The target is the flagella synthesis protein FlgN from Pseudomonas.

Target sequence: MSQKAKLLAVIESDIAADLEAFGQVLPLLDELHDRLLAHDGLAIEALNRRLDPWLAAIAERDARRGKILGAFGLSMDAASMARLLAAYPASQREALTRQWQRLGEIAHDCRQRNERNGRLLAMHNEILSQLLTGAGQEVTVYGQQGY

Starting binder: NKLIEEMAKINKVLDAAFKIFSNIISVFVKLAKSFGFEGEMAKAVARVKKSMKKNKKLKKELEKLVEKYKKKEKK

Predicted complex (target, then binder):
């Protein structure tokens, strides 16, 4: 197998692995949403431990993809990915392009889930702020009254 | 101390969730070039930095309040 064919096989394998990894991440982001609403901090800590290996592997494969693109004289961008996919044999090209497109769709869905969770975090900051204001007023009132 | 306990629960939720939220943002920043969403990630980074800055301030306020309660309850 040529070095070109070996690098293309790695890209293909990594896309398949990323499809699995993003498929695991997406429902965990939905679970995070539910645990935020339930104020279940211990469950959220457990979610972090479950997410860490998937996210680390996704980042590692992205870095490897960048190195392989560089070996083909390409930069790390969407146009370069399209050009790399066009270099596959015709029998594989369309299926692999669909897999890459699906991966982009799942990545978009993950981003949307994470933005929604970010809004809940901002809401929790606001709740904490309101409770701190109220508790500060109560401490001041009791301190004046009791001393 | 009911209010202190409630705030501690929320702080624990925020600690755990900000870890996940930040980690996901950092991974997607790396992916942004491959999929063409650099602008969206710049906005997302700005939002998380703002939210975490506010959270750090709130944690300091909580620590001060806890210290005030400890002084009042010490015998």
């Amino acid at each position: 197998m040529s070095q070109k064919a070996k690098l293309l096989a790695v890209i293909e394998s990594d896309i398949a692995a990323d499809l699995e990894a993003f498929g695991q991440v997406l429902p965990l982001l939905d679970e995070l949403h539910d645990r935020l609403l339930a104020h279940d901090g211990l469950a959220i800590e457990a979610l972090n431990r479950r997410l860490d290996p998937w996210l680390a592997a996704i980042a590692e494969r992205d870095a490897r993809r960048g190195k392989i693109l560089g070996a083909f004289g390409l930069s790390m961008d969407a146009a370069s990915m399209a050009r790399l996919l066009a270099a596959y044999p015709a029998s594989q090209r369309e299926a692999l392009t669909r897999q890459w497109q699906r991966l982009g769709e799942i990545a978009h869905d993950c981003r949307q889930r994470n933005e929604r969770n970010g809004r809940l975090l901002a809401m929790h900051n606001e709740i904490l702020s309101q409770l701190l204001t109220g508790a500060g007023q109560e401490v001041t009132v009791y301190g004046q009254q009791g001393y | 101390n009911k209010l202190i306990e409630e705030m501690a629960k929320i702080n624990k939720v925020l600690d755990a969730a900000f870890k996940i939220f930040s980690n996901i943002i950092s991974v997607f920043v790396k992916l942004a070039k491959s999929f063409g969403f650099e602008g969206e990630m710049a906005k997302a980074v700005a939002r998380v930095k703002k939210s975490m800055k506010k959270n750090k301030k709130l944690k300091k306020e909580l620590e001060k309040l806890v210290e005030k309660y400890k002084k009042k309850e010490k015998k």

All structures and binding outcomes here are computer predictions, not measurements.

The first mutant has alanine in place of both Ile20 and Asn55, lysine in place of Glu40 and glutamate in place of Tyr69. Ile20 packs against target Leu32, Ile44, Leu47 and Asn48, and Asn55 hydrogen-bonds to target Asn125. The complex is predicted to be about as tight as with the starting binder, which remains the running best. Ala20 reaches only target Asn48 and the Asn55 bond is gone, so both original side chains appear dispensable.

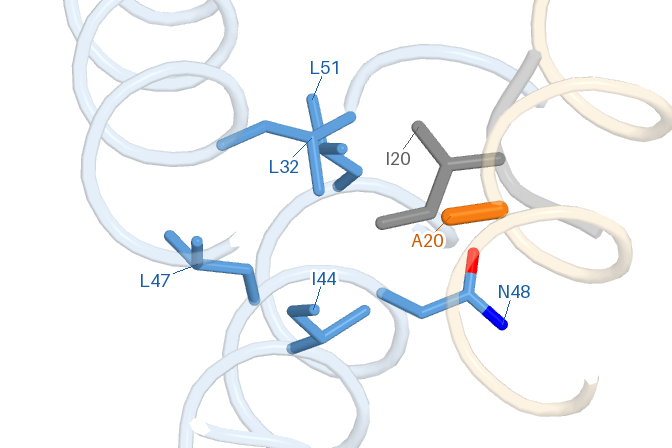
Alanine (orange) in place of Ile20 (gray), with target Leu32, Ile44, Leu47 and Asn48 (blue). Each close-up shows one of several predicted models, with close polar atoms joined by dashes; the text follows the consensus of the predictions, so the two can differ.

The next has asparagine in place of Lys12, proline in place of Val27, valine in place of Phe35 and arginine in place of Ser51. Val27 touches target Leu55 and Ile58, and Phe35 target Trp100, Leu103 and Gly104. The model reports impaired binding. Arg51 reaches target Gly118 and Ala122, but Val35 loses target Leu103, and proline probably strains the first helix.

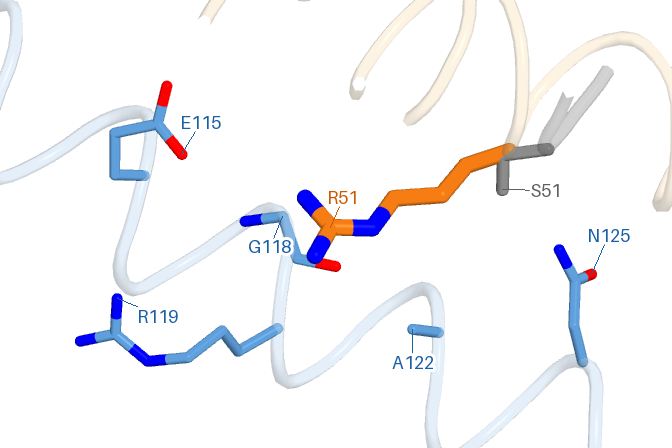
Arginine in place of Ser51, with target Gly118, Ala122 and Asn125.

Another carries threonine in place of Ile24, phenylalanine in place of Ala44, glutamine in place of Arg47 and methionine in place of Lys54. Ile24 touches target Leu29 and Asn114, while Arg47 and Lys54 pair with target Glu115 and Glu126. Per the model, this set probably impairs recognition. Both salt bridges disappear and polar Thr24 lies against target Leu55, and either change could be costly.

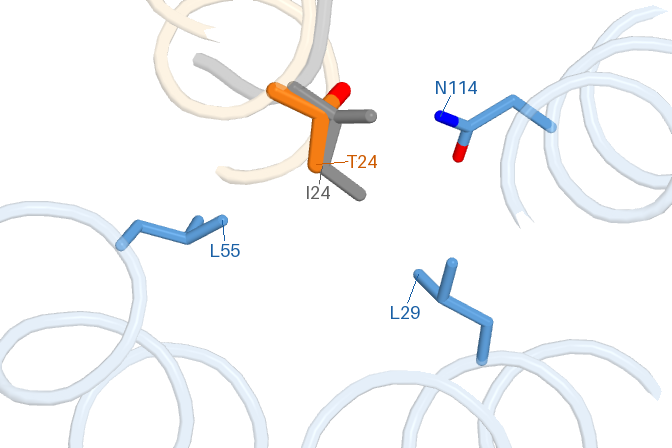
Threonine in place of Ile24, with target Leu29, Leu55 and Asn114.

Next come isoleucine in place of Leu3, proline in place of Ala17, glycine in place of Ser34 and tyrosine in place of Phe37. Ala17 touches target Leu121, and Ser34 bonds to target Asp62 and rests on Trp100. This mutant is predicted to be a weaker binder than the running best. Gly34 only grazes its surroundings, and Pro17, despite added contacts, may distort the helix.

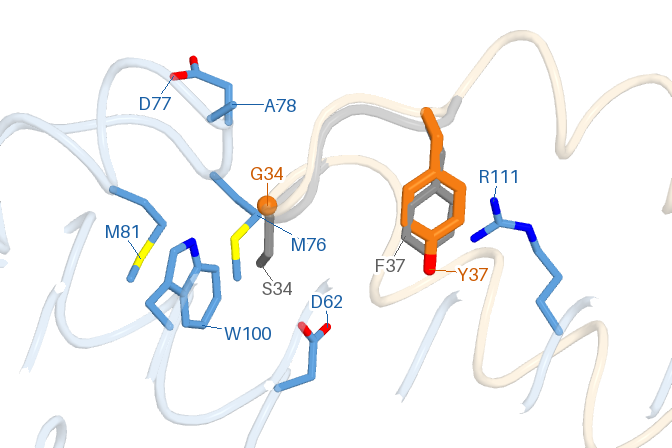
Glycine in place of Ser34 and tyrosine in place of Phe37, with target Asp62, Trp100 and Arg111.

The fifth mutant has valine in place of both Ile20 and Glu40, glycine in place of Met41 and serine in place of Asn55. Met41, on the second helix, packs against target Arg111. Predicted binding worsens greatly. Val20 keeps most of its packing and Ser55 still bonds to target Asn125. As alanine was tolerated at both positions, suspicion falls on Val40 and Gly41, which hardly reach target Arg111 and favor helices poorly.

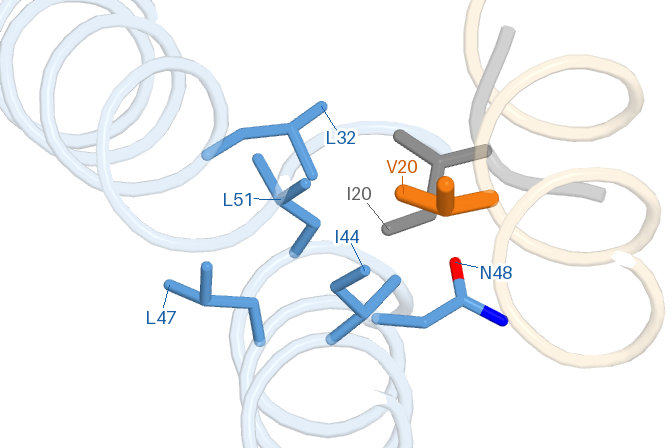
Valine in place of Ile20, with target Leu32, Ile44, Leu47 and Asn48.

The sixth has tyrosine in place of both Lys12 and Ile25, glycine in place of Lys30 and tryptophan in place of Lys33. Of these, only Lys33 makes firm contact, with target Met76 and Ala78. The modelled complex is less tight than the running best. Tyr12 gains a bond to target Glu45, but Trp33 leaves Met76 and Ser34 loses its bond to target Asp62. Gly30 may loosen this end of the helix.

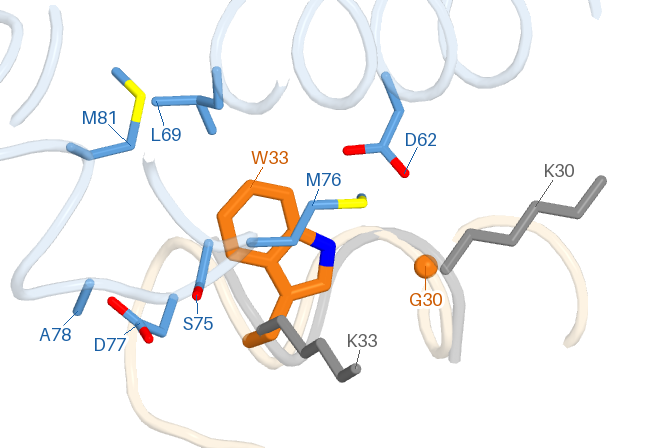
Tryptophan in place of Lys33 and glycine in place of Lys30, with target Asp62, Met76 and Ala78.

The seventh has isoleucine in place of Leu14, valine in place of Ile24, serine in place of Phe37 and alanine in place of Asn55. The old residues contact target His124, Leu29 and Asn114, Arg111, and Asn125, respectively. The model reports improved binding, and this mutant becomes the running best. Ile14 spreads across target Leu121, His124 and Leu128, and Phe35 gains target Ala107. Better nonpolar packing is a plausible cause, though no replacement is tested alone.

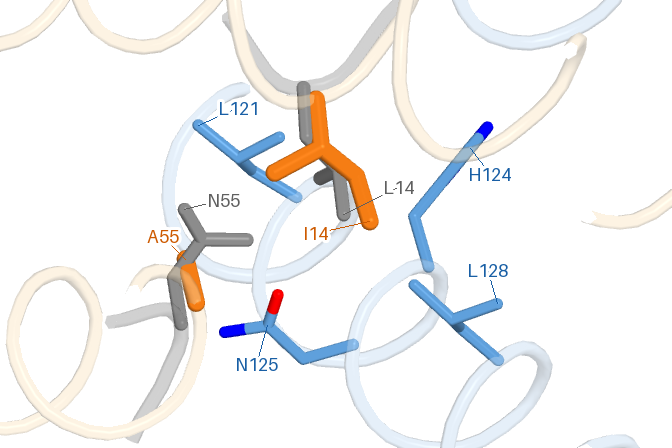
Isoleucine in place of Leu14 and alanine in place of Asn55, with target Leu121, His124, Asn125 and Leu128.

Onto this background go aspartate in place of both Glu6 and Ile14, leucine in place of Phe18 and glutamate in place of Ser34. Ile14 and Phe18 share target Leu121, and Ser34 bonds to target Asp62. Per the model, recognition is probably severely impaired. Asp14 bonds to target His124 but puts charge on a largely nonpolar patch. Glu34 pairs with target Arg65 yet lies near Asp62, which likely repels it.

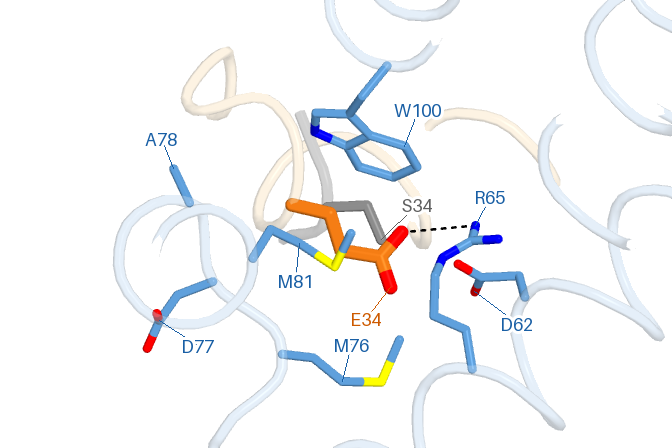
Glutamate in place of Ser34, with target Asp62, Arg65, Met76 and Trp100.

The ninth mutant has serine in place of both Lys9 and Ala55, threonine in place of Phe18 and leucine in place of Phe21. Lys9 touches target His39, both phenylalanines touch target Leu121, and Phe21 also meets target Asn114 and Gly118. The binder is predicted to be weaker than the running best. Ser9 and Thr18 largely withdraw, while Leu21 loses target Asn114. The bond from Ser55 to target Asn125 apparently cannot compensate.

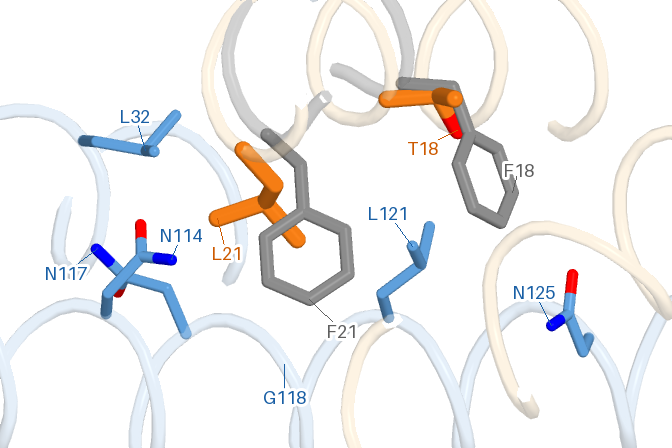
Leucine in place of Phe21 and threonine in place of Phe18, with target Asn114, Gly118 and Leu121.

The tenth has tyrosine in place of both Lys9 and Leu31, leucine in place of Phe28 and asparagine in place of Phe35. Phe28 and Leu31 flank target Phe22, and Phe35 covers target Trp100, Leu103, Gly104 and Ala107. Predicted binding worsens sharply. Leu28 keeps its partners, but Asn35 scarcely touches the target and Tyr31 swings toward the vacated surface. As with valine earlier, losing the Phe35 ring is a likely cost.

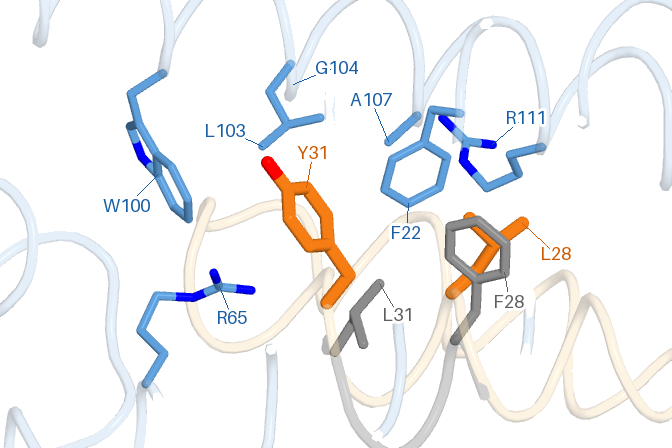
Tyrosine in place of Leu31 and leucine in place of Phe28, with target Phe22, Trp100, Leu103 and Ala107.

Next are methionine in place of Val13, tryptophan in place of Ala16, and leucine in place of both Phe18 and Lys54. The old residues contact target His39, Ile44, Leu121 and Glu126, respectively. The complex is predicted to be far less tight than the running best. Met13 and Trp16 add contacts around target Ile44 but may crowd out Ile20, which loses that partner. Neither new leucine makes steady contact.

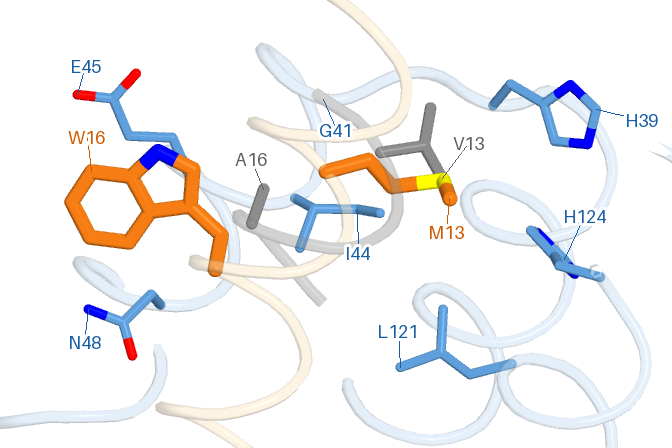
Methionine in place of Val13 and tryptophan in place of Ala16, with target His39, Ile44 and Asn48.

The twelfth mutant has leucine in place of Val24, methionine in place of Leu31, aspartate in place of Ser34 and threonine in place of Lys54. Val24 touches target Asn114, Leu31 and Ser34 meet target Asp62, and Lys54 pairs with target Glu126. The model reports heavily impaired binding. Leu24 gains contacts, but Asp34 again sets an acid beside target Asp62 and the Lys54 salt bridge is lost. Both are plausible penalties.

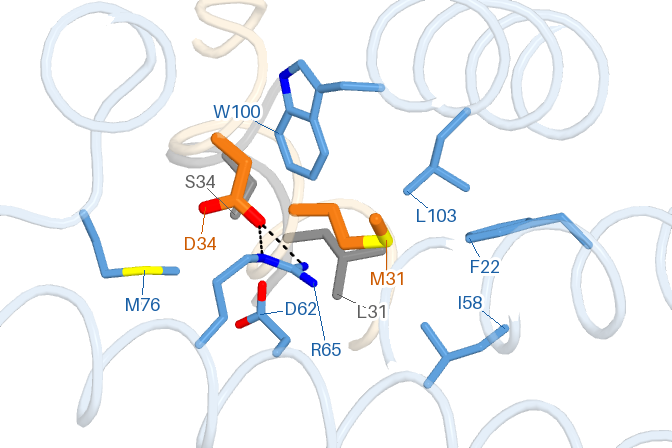
Aspartate in place of Ser34 and methionine in place of Leu31, with target Phe22, Asp62 and Arg65.

The thirteenth has glycine in place of both Ala17 and Lys33, asparagine in place of Phe21 and isoleucine in place of Ser34. Ala17 and Phe21 share target Leu121, Lys33 touches target Met76, and Ser34 bonds to target Asp62. Per the model, the set probably enhances recognition, and it becomes the running best. Ile34 packs among target Met76, Asp77, Met81 and Trp100, Gly33 makes a backbone bond to target Ala78, and Asn21 hydrogen-bonds to target Asn114. These gains may together outweigh the packing lost at Gly17.

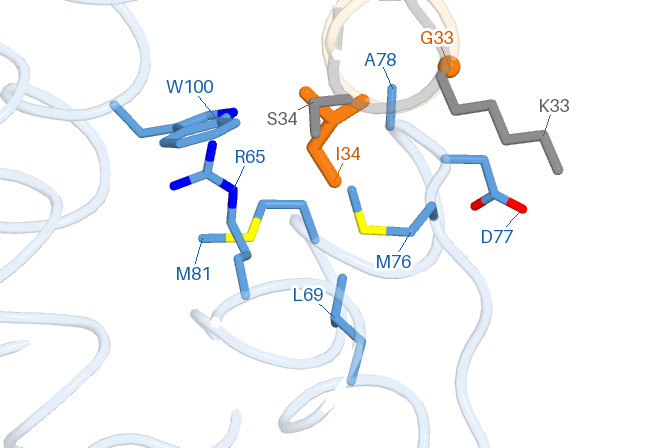
Isoleucine in place of Ser34 and glycine in place of Lys33, with target Met76, Ala78, Met81 and Trp100.

This design then receives alanine in place of both Met7 and Ile34, leucine in place of Ile10 and methionine in place of Phe18. Met7 spans target Leu128, Leu131, Leu132 and Ala135, and Ile34 lies between target Met76 and Trp100. The mutant is predicted to be no different a binder from the running best, which is kept. Both alanines shed contacts, but Leu10 gains target His124, Ile127 and Leu128, perhaps compensating. Met18 retains target Leu121.

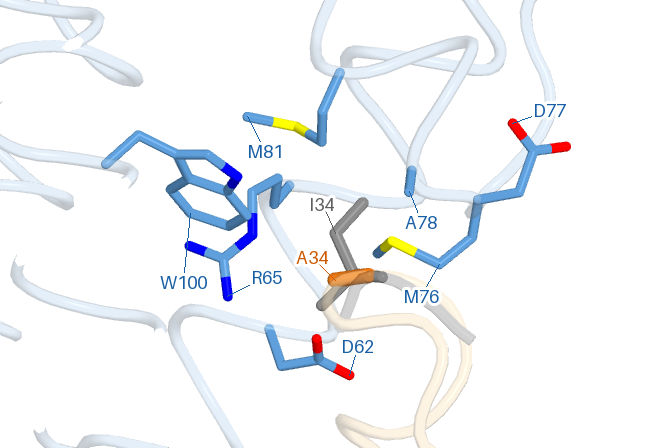
Alanine in place of Ile34, with target Met76, Met81 and Trp100.

The fifteenth mutant has aspartate in place of Asn21, isoleucine in place of Leu31, tyrosine in place of Ile34 and glutamine in place of Glu40. The old residues contact target Asn114, Phe22, Trp100 and Arg111, respectively, among others. Predicted binding holds. Asp21 still bonds to target Asn114, although close to Glu115, and Gln40 bonds to target Arg111. Tyr34 reaches target Arg65 and Leu69, suggesting room for a ring.

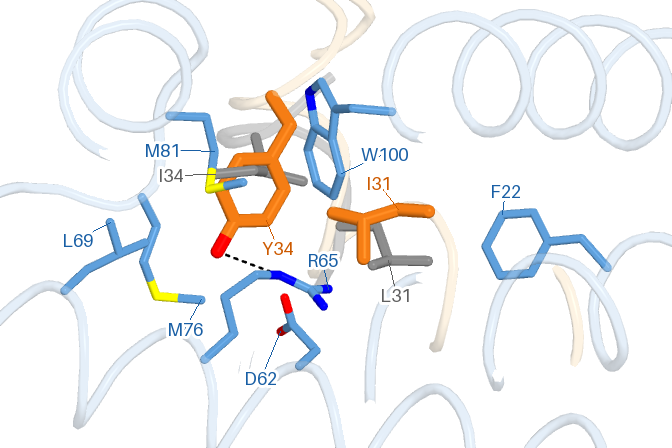
Tyrosine in place of Ile34 and isoleucine in place of Leu31, with target Phe22, Arg65, Leu69 and Trp100.

The sixteenth has serine in place of Asn1, isoleucine in place of Val13, alanine in place of Ile20 and glutamate in place of Asn21. Val13 touches target Leu36 and His39, Ile20 the patch around target Leu47, and Asn21 target Asn114. The modelled complex is about as tight as the running best. Ile13 trades target Leu36 for Ile44, and Glu21 keeps a backbone bond to target Asn114. The lost Ile20 packing again seems unimportant.

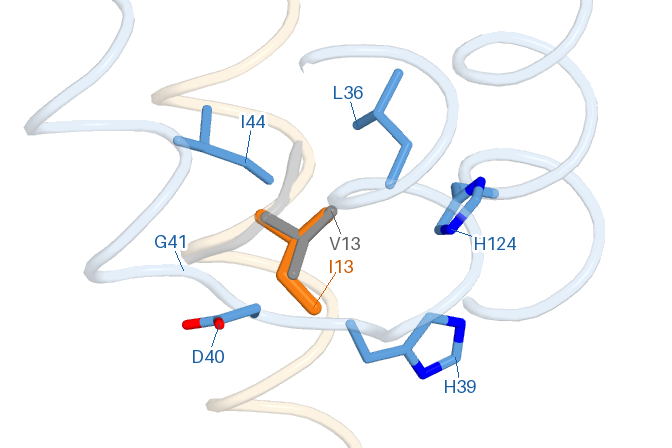
Isoleucine in place of Val13, with target Leu36, His39 and Ile44.

The seventeenth has glutamate in place of Asn21, isoleucine in place of Val24, methionine in place of Leu31 and glutamine in place of Ser51. Asn21 and Val24 meet target Asn114, Leu31 target Phe22, and Ser51 target Asn125. The model reports essentially unaltered binding. Ile24, Met31 and Gln51 add target Leu29, Ile58 and Ala122, respectively. Tolerance of Met31 here suggests that the twelfth mutant suffered from its other replacements.

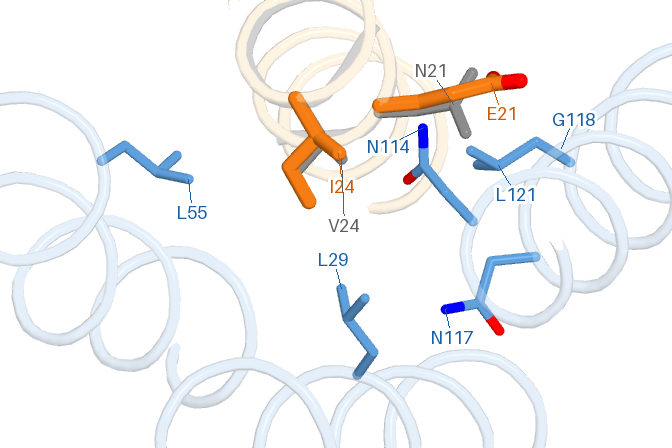
Glutamate in place of Asn21 and isoleucine in place of Val24, with target Leu29, Leu55 and Asn114.

Another mutant has threonine in place of Lys19, methionine in place of Phe28, tyrosine in place of Ile34 and glutamate in place of Ser37. Phe28 packs against target Phe22, Ala107, Cys110 and Arg111, and Ser37 also touches that arginine. Per the model, recognition is probably left intact. Met28 loses target Cys110 and Arg111, which Glu37 may offset by pairing with target Arg111 and bonding to His108.

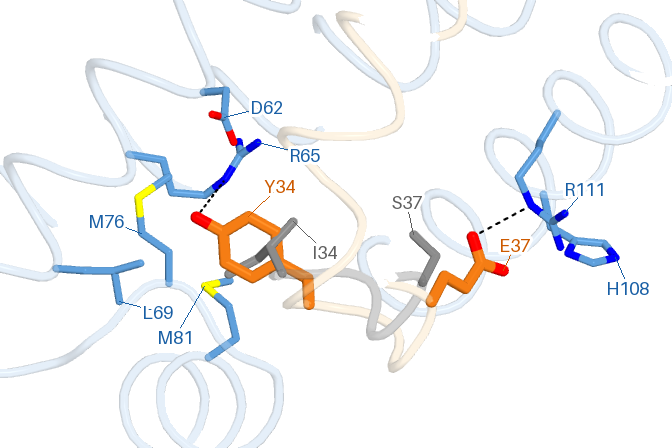
Tyrosine in place of Ile34 and glutamate in place of Ser37, with target Arg65, His108 and Arg111.

The best design overall is the thirteenth mutant, predicted to bind better than the start. It carries forward Ile14, Val24, Ser37 and Ala55, and adds Gly17, Asn21, Gly33 and Ile34.

Final binder: NKLIEEMAKINKVIDAGFKINSNVISVFVKLAGIFGSEGEMAKAVARVKKSMKKAKKLKKELEKLVEKYKKKEKK

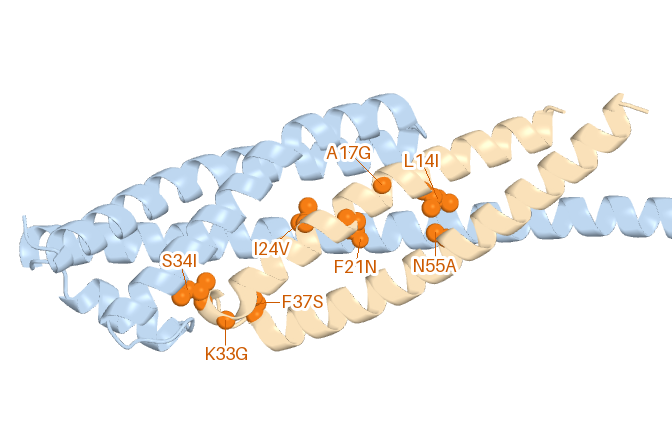
The final complex, with the target pale blue, the binder pale orange and side chains that differ from the start as orange spheres.

Because replacements always come in groups, preferences at single positions are inferences. The predictions favor nonpolar residues along the binder's first helix: isoleucine at 14 against target His124 and Leu128, phenylalanine or methionine at 18 against Leu121, valine or isoleucine at 24, hydrophobic side chains at 28 and 31 around Phe22, and phenylalanine at 35 on Trp100 and Leu103. Binder position 34 suits isoleucine and tolerates alanine or tyrosine, position 21 accepts polar groups near target Asn114, and position 20 can be small. On the second helix, the predictions favor keeping Met41 against target Arg111, and Arg47 and Lys54 opposite target Glu115 and Glu126. They disfavor acids at binder positions 14 and 34, proline within the first helix, combined bulk at 13 and 16, and smaller side chains at 35.